Designing a minibinder against a HigA-family antidote protein

The target is a bacterial addiction module antidote protein of the HigA family, the kind of antitoxin that holds a partner toxin in check. Its binding site is largely helical and is bordered by a loop near the N terminus.

The target sequence is: MMKRKPTHPGEFVREDILEEFSLSRKQLAELLGVSEKTVSELADQRRGLSPDMALRIGRFTKTNPKTWMNLQITWDLWEASTKKSASIRKVRPFVEPDLVGQS

The starting binder, 94 residues long, is: FFEEVKRFLKEELGVSDDEVEVGMGLFEFNIRTGLAAIAKMPKSKEEKEKLAQELLEKKLRYFRRLRKKYPELAEVFSDEDLIEVVEEIWKKAQ

Structure prediction before any mutation:
């Protein structure tokens, strides 16, 4: 199971796009064709990366939108495993009754 | 340079392929597009060199933060390594 906290895609937006390209949240929102709120909430990690945003960011930066979605998937799985781990751990692998034996 | 850092992060430090490709991809893209844009500006050679130097300083700060995040990188990659590649890209962009 993953032990290291993955990087939220919003961290890359805040650090590697906004800061490194010297863009304001408003400027990036205009360039991506989305609301400033969408950019701000993603950059502050209050919102996850949607497929729509992954496509927009991928075109803007010439990066693969699937890779961006994989970042989000990894984050979502980590977050779920951390916050609901007891409930999730109660789920056991299926074992067919015939394979367990007859004693 | 960029491919070597990617390889080190993935293979030696086990950083996920997706994180490496996004982070280092954005880093390289920013450097190349930034230097190309400066080269095309209607400004004097001296003004362009100043802007290119400012970009380099900013990328060095980024690379130092990266090496703080992954201290093992500092053992293999230095500021001078980035300086050399940025200067090579800058020379070709003019």
């Amino acid at each position: 199971m993953m032990k290291r906290k993955p990087t939220h895609p919003g961290e890359f937006v805040r650090e590697d796009i906004l800061e490194e390209f010297s863009l304001s949240r408003k400027q990036l929102a205009e360039l991506l064709g989305v609301s400033e709120k969408t950019v701000s909430e993603l950059a502050d990690q209050r919102r996850g990366l949607s497929p729509d945003m992954a496509l927009r960011i991928g075109r803007f930066t010439k990066t693969n939108p699937k890779t961006w979605m994989n970042l989000q998937i990894t984050w979502d799985l980590w977050e779920a495993s951390t916050k609901k781990s007891a409930s999730i751990r109660k789920v056991r692998p299926f074992v067919e009754p015939d394979l367990v034996g007859q004693s | 340079f960029f491919e070597e850092v990617k390889r080190f992060l993935k293979e030696e430090l086990g950083v996920s392929d997706d994180e490496v490709e996004v982070g280092m991809g954005l880093f390289e893209f920013n450097i190349r597009t930034g230097l190309a844009a400066i080269a095309k500006m209607p400004k004097s050679k001296e003004e362009k060199e100043k802007l290119a130097q400012e970009l380099l300083e900013k990328k060095l700060r980024y690379f130092r933060r990266l090496r703080k995040k992954y201290p093992e990188l500092a053992e293999v990659f230095s500021d001078e390594d980035l300086i050399e590649v940025v200067e090579e890209i800058w020379k070709k962009a003019q």

All structures here are predictions, and all effects on binding are computed rather than measured.

The site has a hydrophobic patch formed by F12, F21, W68 and L71, an acidic stretch of E11, E15, D16, E19 and E20, and R4 and T7 in the loop. At the outset, the binder's second helix lays V22, L26 and F29 along the patch, while its third helix faces the acidic stretch. Each variant is made from the best design so far, the working design, and compared with it.

If N30V and K58S are introduced into the binder, binding is predicted to weaken. V30 touches target E20 and F21 but cannot make the asparagine's hydrogen bond to the E20 backbone. The short serine gives up the lysine's hydrogen bonds to target S22 and the E19 backbone. Either loss could be responsible, and neither substitution is kept.

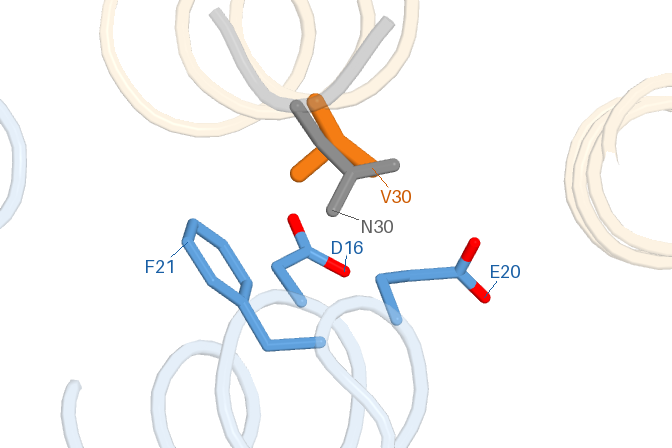
N30V near target D16, E20 and F21, with the old side chain gray, the new one orange and target residues blue. The close-ups each come from a single predicted structure, whose polar contacts are dashed; only those that persist from model to model count as bonds in the text.

With E19Q and K58Y, the binder is expected to bind much less avidly. No reliable complex emerges, so the new contacts are unknown. Binder E19 had paired with target R4 and hydrogen bonded to T7. Glutamine lacks the charge for that salt bridge, and the tyrosine removes a positive charge near the acidic stretch, so both are suspects.

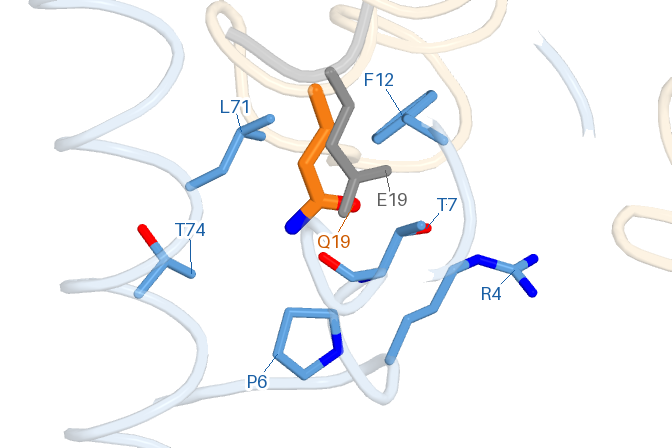
E19Q with target R4, T7, F12 and L71.

Once D18N and V22T are in the sequence, predicted affinity is far lower, again without a credible binding mode. D18 had hydrogen bonded to target N70, and V22 had nestled among F12, T67, W68 and L71. Putting a hydroxyl in that greasy spot is probably costly, although the lost charge at binder position 18 may also matter.

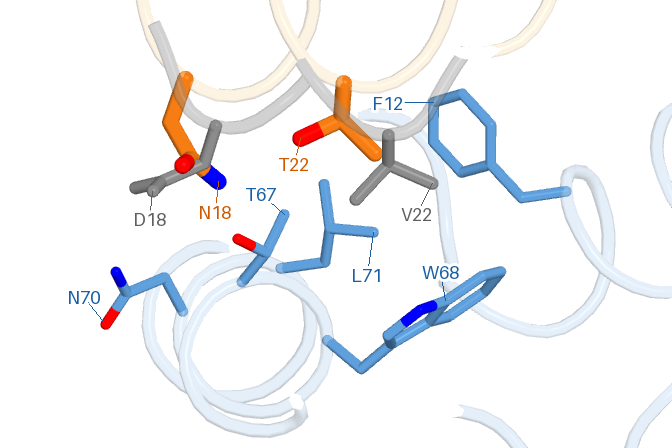
V22T and D18N with target F12, T67, W68, N70 and L71.

Incorporating E19H and K59I sharply reduces computed affinity, and the binder cannot be placed with any certainty. The pair removes two salt bridges, from binder E19 to target R4 and from binder K59 to target E20. A mostly neutral histidine and a nonpolar isoleucine are unlikely to replace them.

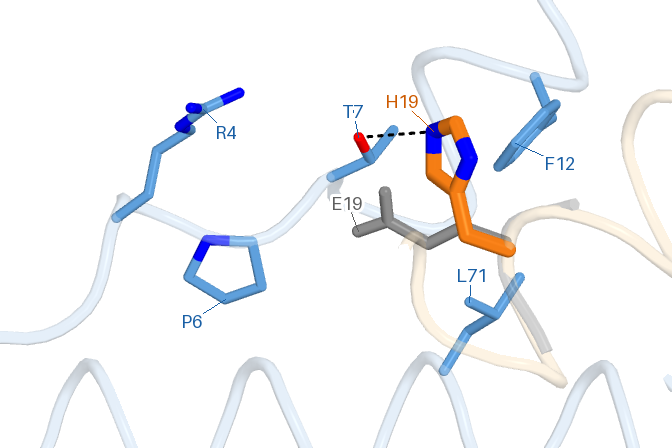
E19H with target R4, P6 and T7.

Set against the working design, the G23P and Y62F variant is predicted to be far inferior. It too has no dependable complex. Proline may distort the binder's second helix right beside V22, while phenylalanine lacks the hydroxyl through which Y62 bonded to target D16. Their effects cannot be separated.

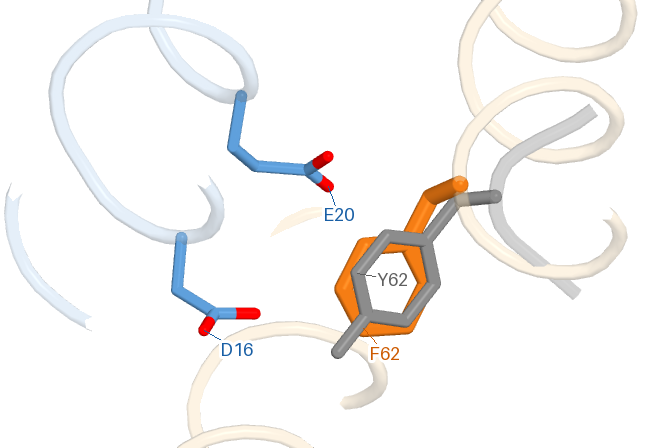
Y62F with target D16 and E20.

With Y62H alone, modelled binding weakens. The histidine hydrogen bonds to target E20 instead of D16, and binder K59 loses its bond to the E20 backbone. L26 and F29 also shed some packing, suggesting that the smaller ring changes how the binder sits. The starting sequence remains the working design.

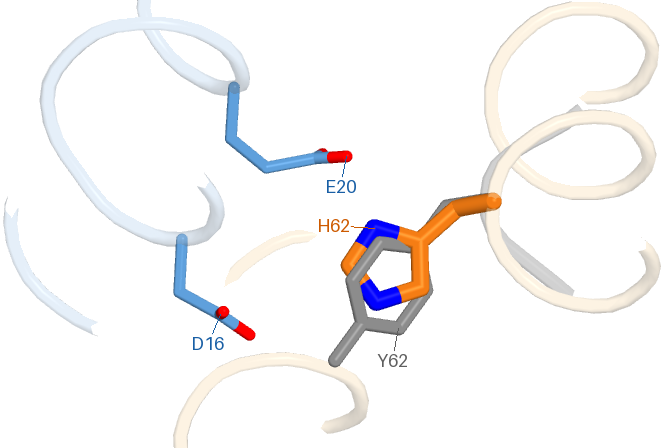
Y62H with target D16 and E20.

If S16D and F29L are introduced, binding is predicted to improve. The leucine keeps the phenylalanine's contacts with target F21 and T61, losing only K62, and neighboring binder N30 now rests against target E20. The new aspartate, in a binder loop, only grazes target R4, L71 and T74. A closer fit or attraction to the arginine could explain the gain, and both substitutions enter the working design.

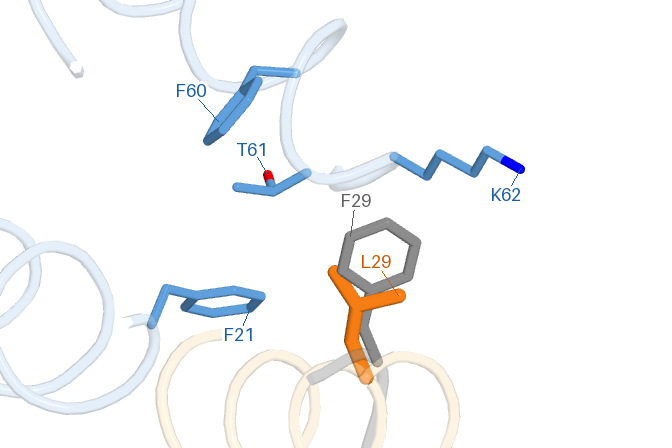
F29L with target F21, F60, T61 and K62.

With L26K, the binder is expected to bind less avidly. The leucine had lain against target D16, I17, T61 and W68, whereas the lysine reaches to T63 and the T61 backbone. Binder L29 also loses hold of F21 and T61. New polar contacts elsewhere apparently cannot make up for the lost hydrophobic packing, so L26 stays.

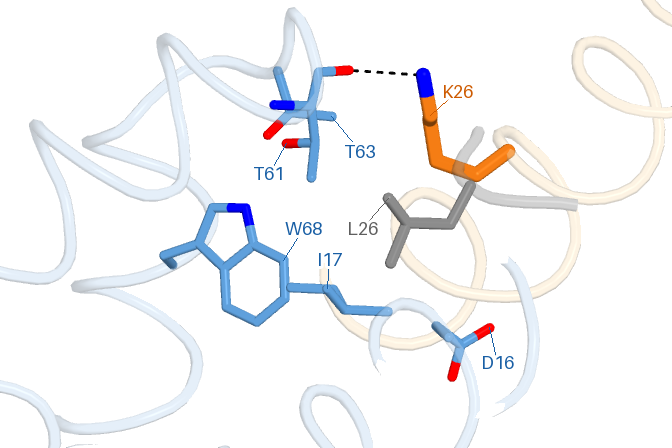
L26K with target D16, I17, T61, T63 and W68.

Once D18T is in the sequence, computed affinity is far lower. Threonine touches the same target residues, T67, N70 and L71, but the hydrogen bond to N70 is gone and binder L26 and L29 loosen. Since this is the only substitution, the aspartate evidently matters, perhaps by anchoring the start of its helix.

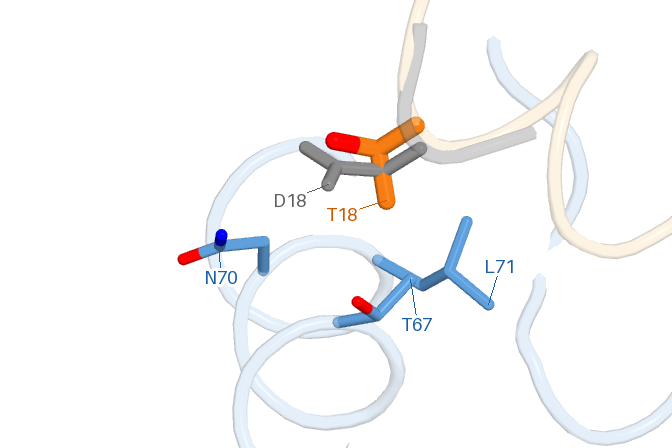
D18T with target T67, N70 and L71.

Incorporating W90L boosts predicted affinity. Neither residue makes a lasting contact with the target from this position in the binder's fifth helix. Elsewhere, binder R61 gains salt bridges to target E19 and E20, and R65 gains one to D16, while K58 lets go. The effect is presumably indirect, and the contacts do not show how it arises. W90L is carried forward.

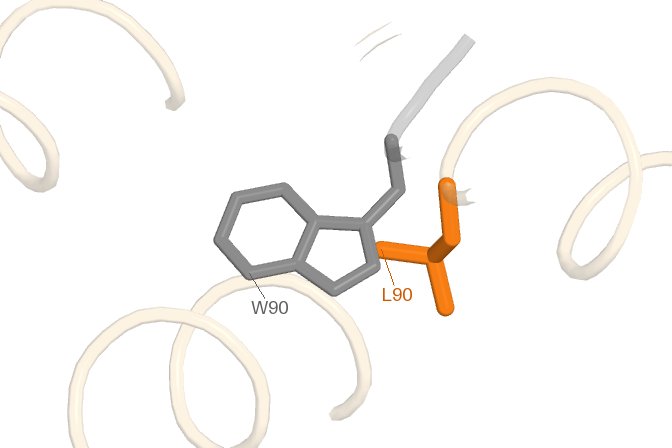
W90L, with the old binder laid onto the new pose and no target residue close enough to draw.

The G23V variant is predicted to be far inferior to this working design. Valine presses on target F12, which the glycine merely brushed, but binder L13, K59 and R61 lose polar contacts to target R4, E20 and E19, respectively. The added bulk probably props the surfaces apart.

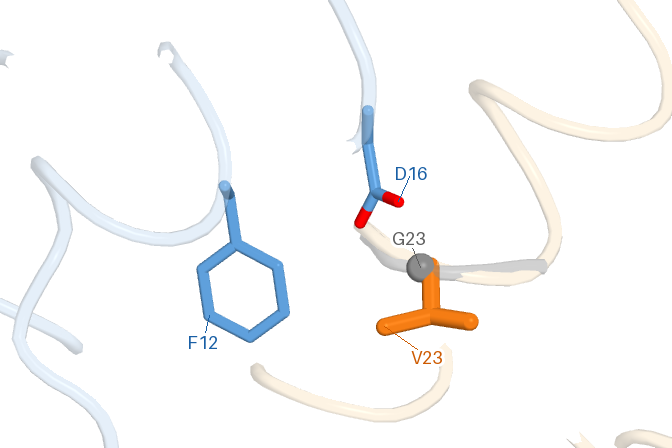
G23V with target F12 and D16.

With R61K and R65K, modelled binding weakens even though charge is conserved. R61 had bridged target E19 and E20, and R65 had bridged D16 and E20. The lysine at 61 keeps only E19, and the one at 65 turns to E15. Arginine's broad guanidinium group seems better suited to spanning neighboring carboxylates, and both arginines stay.

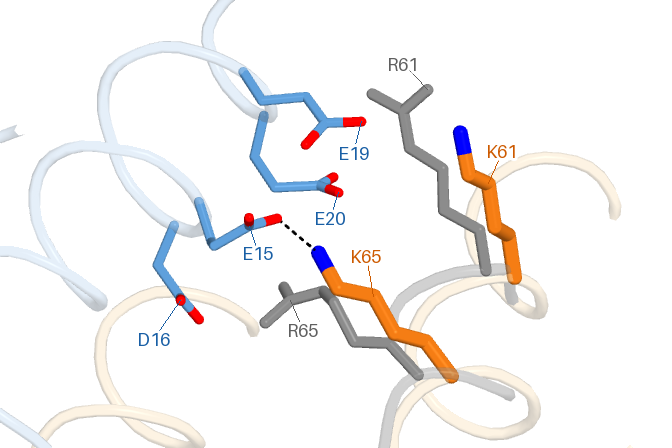
R61K and R65K with target E15, D16, E19 and E20.

If Y62P and E72V are introduced, binding is predicted to weaken greatly, and no convincing complex forms. By now Y62 has little contact with target D16, but a proline there could kink the binder's third helix. Valine also removes the salt bridge between binder E72 and target R4.

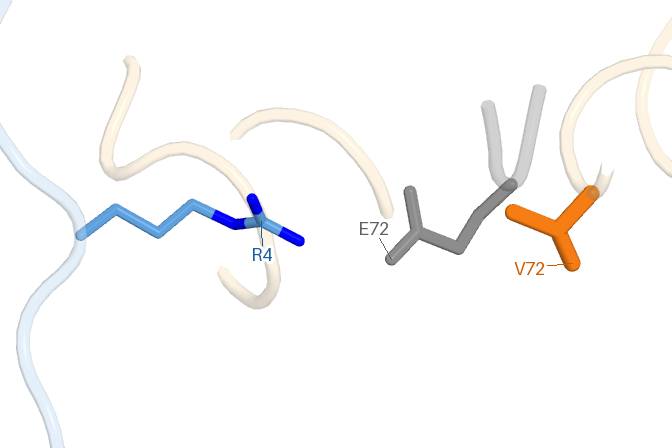
E72V near target R4, with the variant laid onto the earlier design's pose.

With V22L and L55F, the binder is expected to bind more avidly. The longer leucine keeps target F12 and W68 and trades T67 and L71 for T63, perhaps filling the hydrophobic patch better. Binder position 55 has no persistent target contact before or after, though the phenylalanine might help through the binder's own packing. The pair joins the working design.

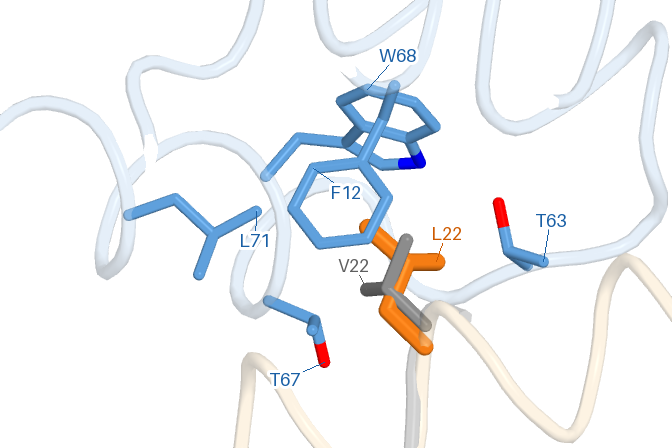
V22L with target F12, T63, T67, W68 and L71.

Once L13Q and E72D are in the sequence, predicted affinity is lower. Both substitutions disturb the grip on target R4: the backbone hydrogen bond from binder position 13 disappears, and the aspartate seems too short to keep the glutamate's salt bridge. Binder E19 pairs with R4 instead, apparently without making up the difference.

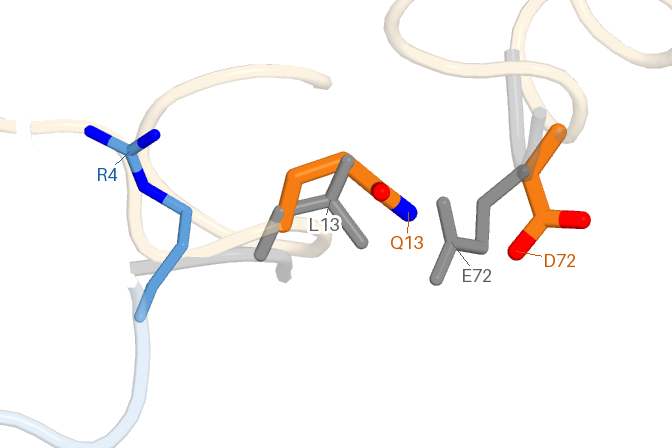
L13Q and E72D with target R4.

Incorporating Y62N greatly reduces computed affinity. Like the earlier histidine, asparagine hydrogen bonds to target E20, yet the salt bridges from binder R61 to target E19 and from binder E72 to target R4 are lost. The tyrosine may matter more for holding its neighbors in position than for its own light contact.

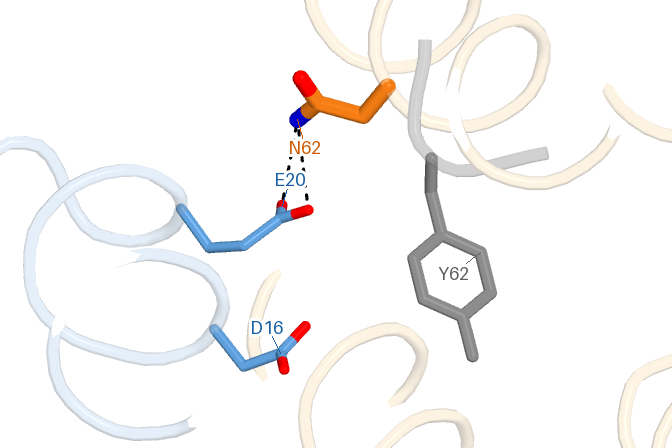
Y62N with target D16 and E20.

Compared with the working design, the E19Q and N30H variant is predicted to be far inferior. The glutamine preserves the glutamate's contacts with target T7 and F12, though not its charge. Histidine moves the hydrogen bond of binder position 30 from the backbone of target E20 to that of D16, and binder R61 releases target E19. These modest shifts do not fully explain so large a drop.

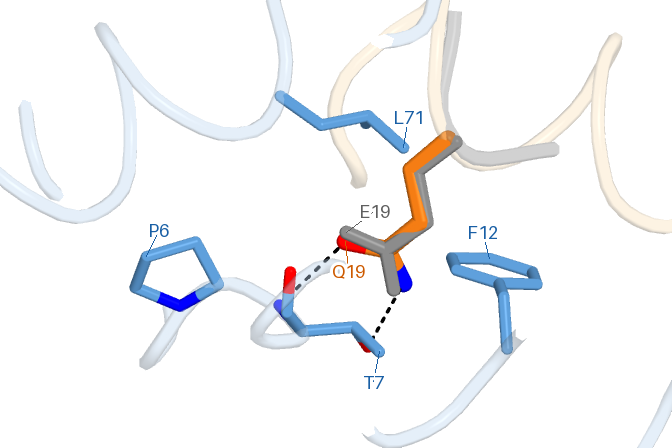
E19Q with target P6, T7, F12 and L71.

With R61L and Y70V, modelled binding weakens severely. The leucine forfeits the salt bridge to target E19, and the valine no longer reaches target R4, against which the tyrosine lay. Binder R65 also leaves target E15 and D16. Contacts thus fall away on both sides of the site, and neither substitution is kept.

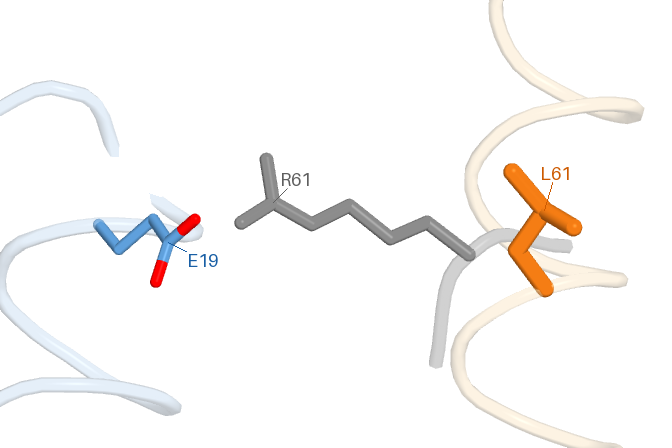
R61L with target E19.

If K59N and R65E are introduced, binding is predicted to be much weaker. The asparagine scarcely reaches target E20, which the lysine held by both side chain and backbone. The glutamate loses the arginine's contacts with target E15 and D16, as would be expected of a negative charge facing acidic residues.

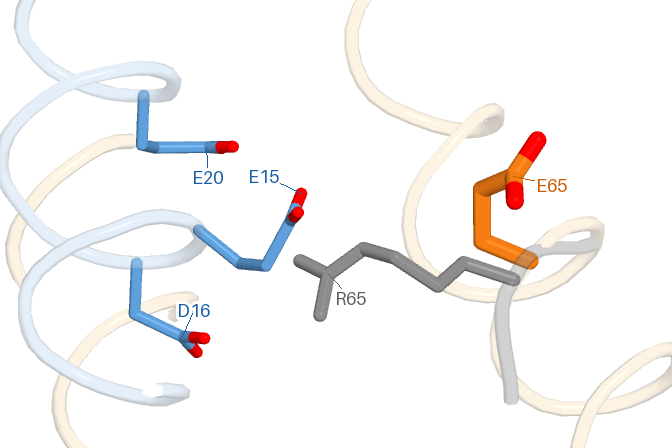
R65E with target E15, D16 and E20.

The best design overall therefore carries S16D, V22L, F29L, L55F and W90L. It is predicted to bind far better than the starting design, with a confidently modelled interface.

Its sequence is: FFEEVKRFLKEELGVDDDEVELGMGLFELNIRTGLAAIAKMPKSKEEKEKLAQEFLEKKLRYFRRLRKKYPELAEVFSDEDLIEVVEEILKKAQ

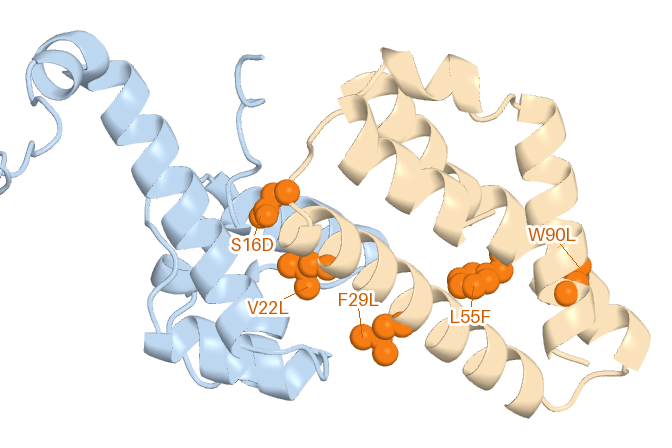
The whole final complex, with the target pale blue, the binder pale orange and side chains that differ from the start as orange spheres.

For this target, the predictions favor a hydrophobic ridge flanked by well-placed charges. Leucines at binder positions 22, 26 and 29 cover target F12, W68, T61 and F21, with glycine at 23 leaving room for a close approach. The acidic stretch calls for long, positive side chains, with binder K59 on target E20, R61 on E19, R65 on D16 and K69 on E11. Binder D18, E19 and N30 supply hydrogen bonds to target N70, T7 and the E20 backbone, respectively. Target R4 is held by the binder's L13 backbone, Y70 and E72, and tyrosine is favored at binder position 62 despite its light contact.

The predictions argue against polar residues in the ridge, bulk at binder position 23, prolines within the contact helices, and shortening, neutralizing or reversing the charged side chains, although much of that evidence comes from paired substitutions. Positions away from the interface also deserve attention, as the predicted gain from W90L shows.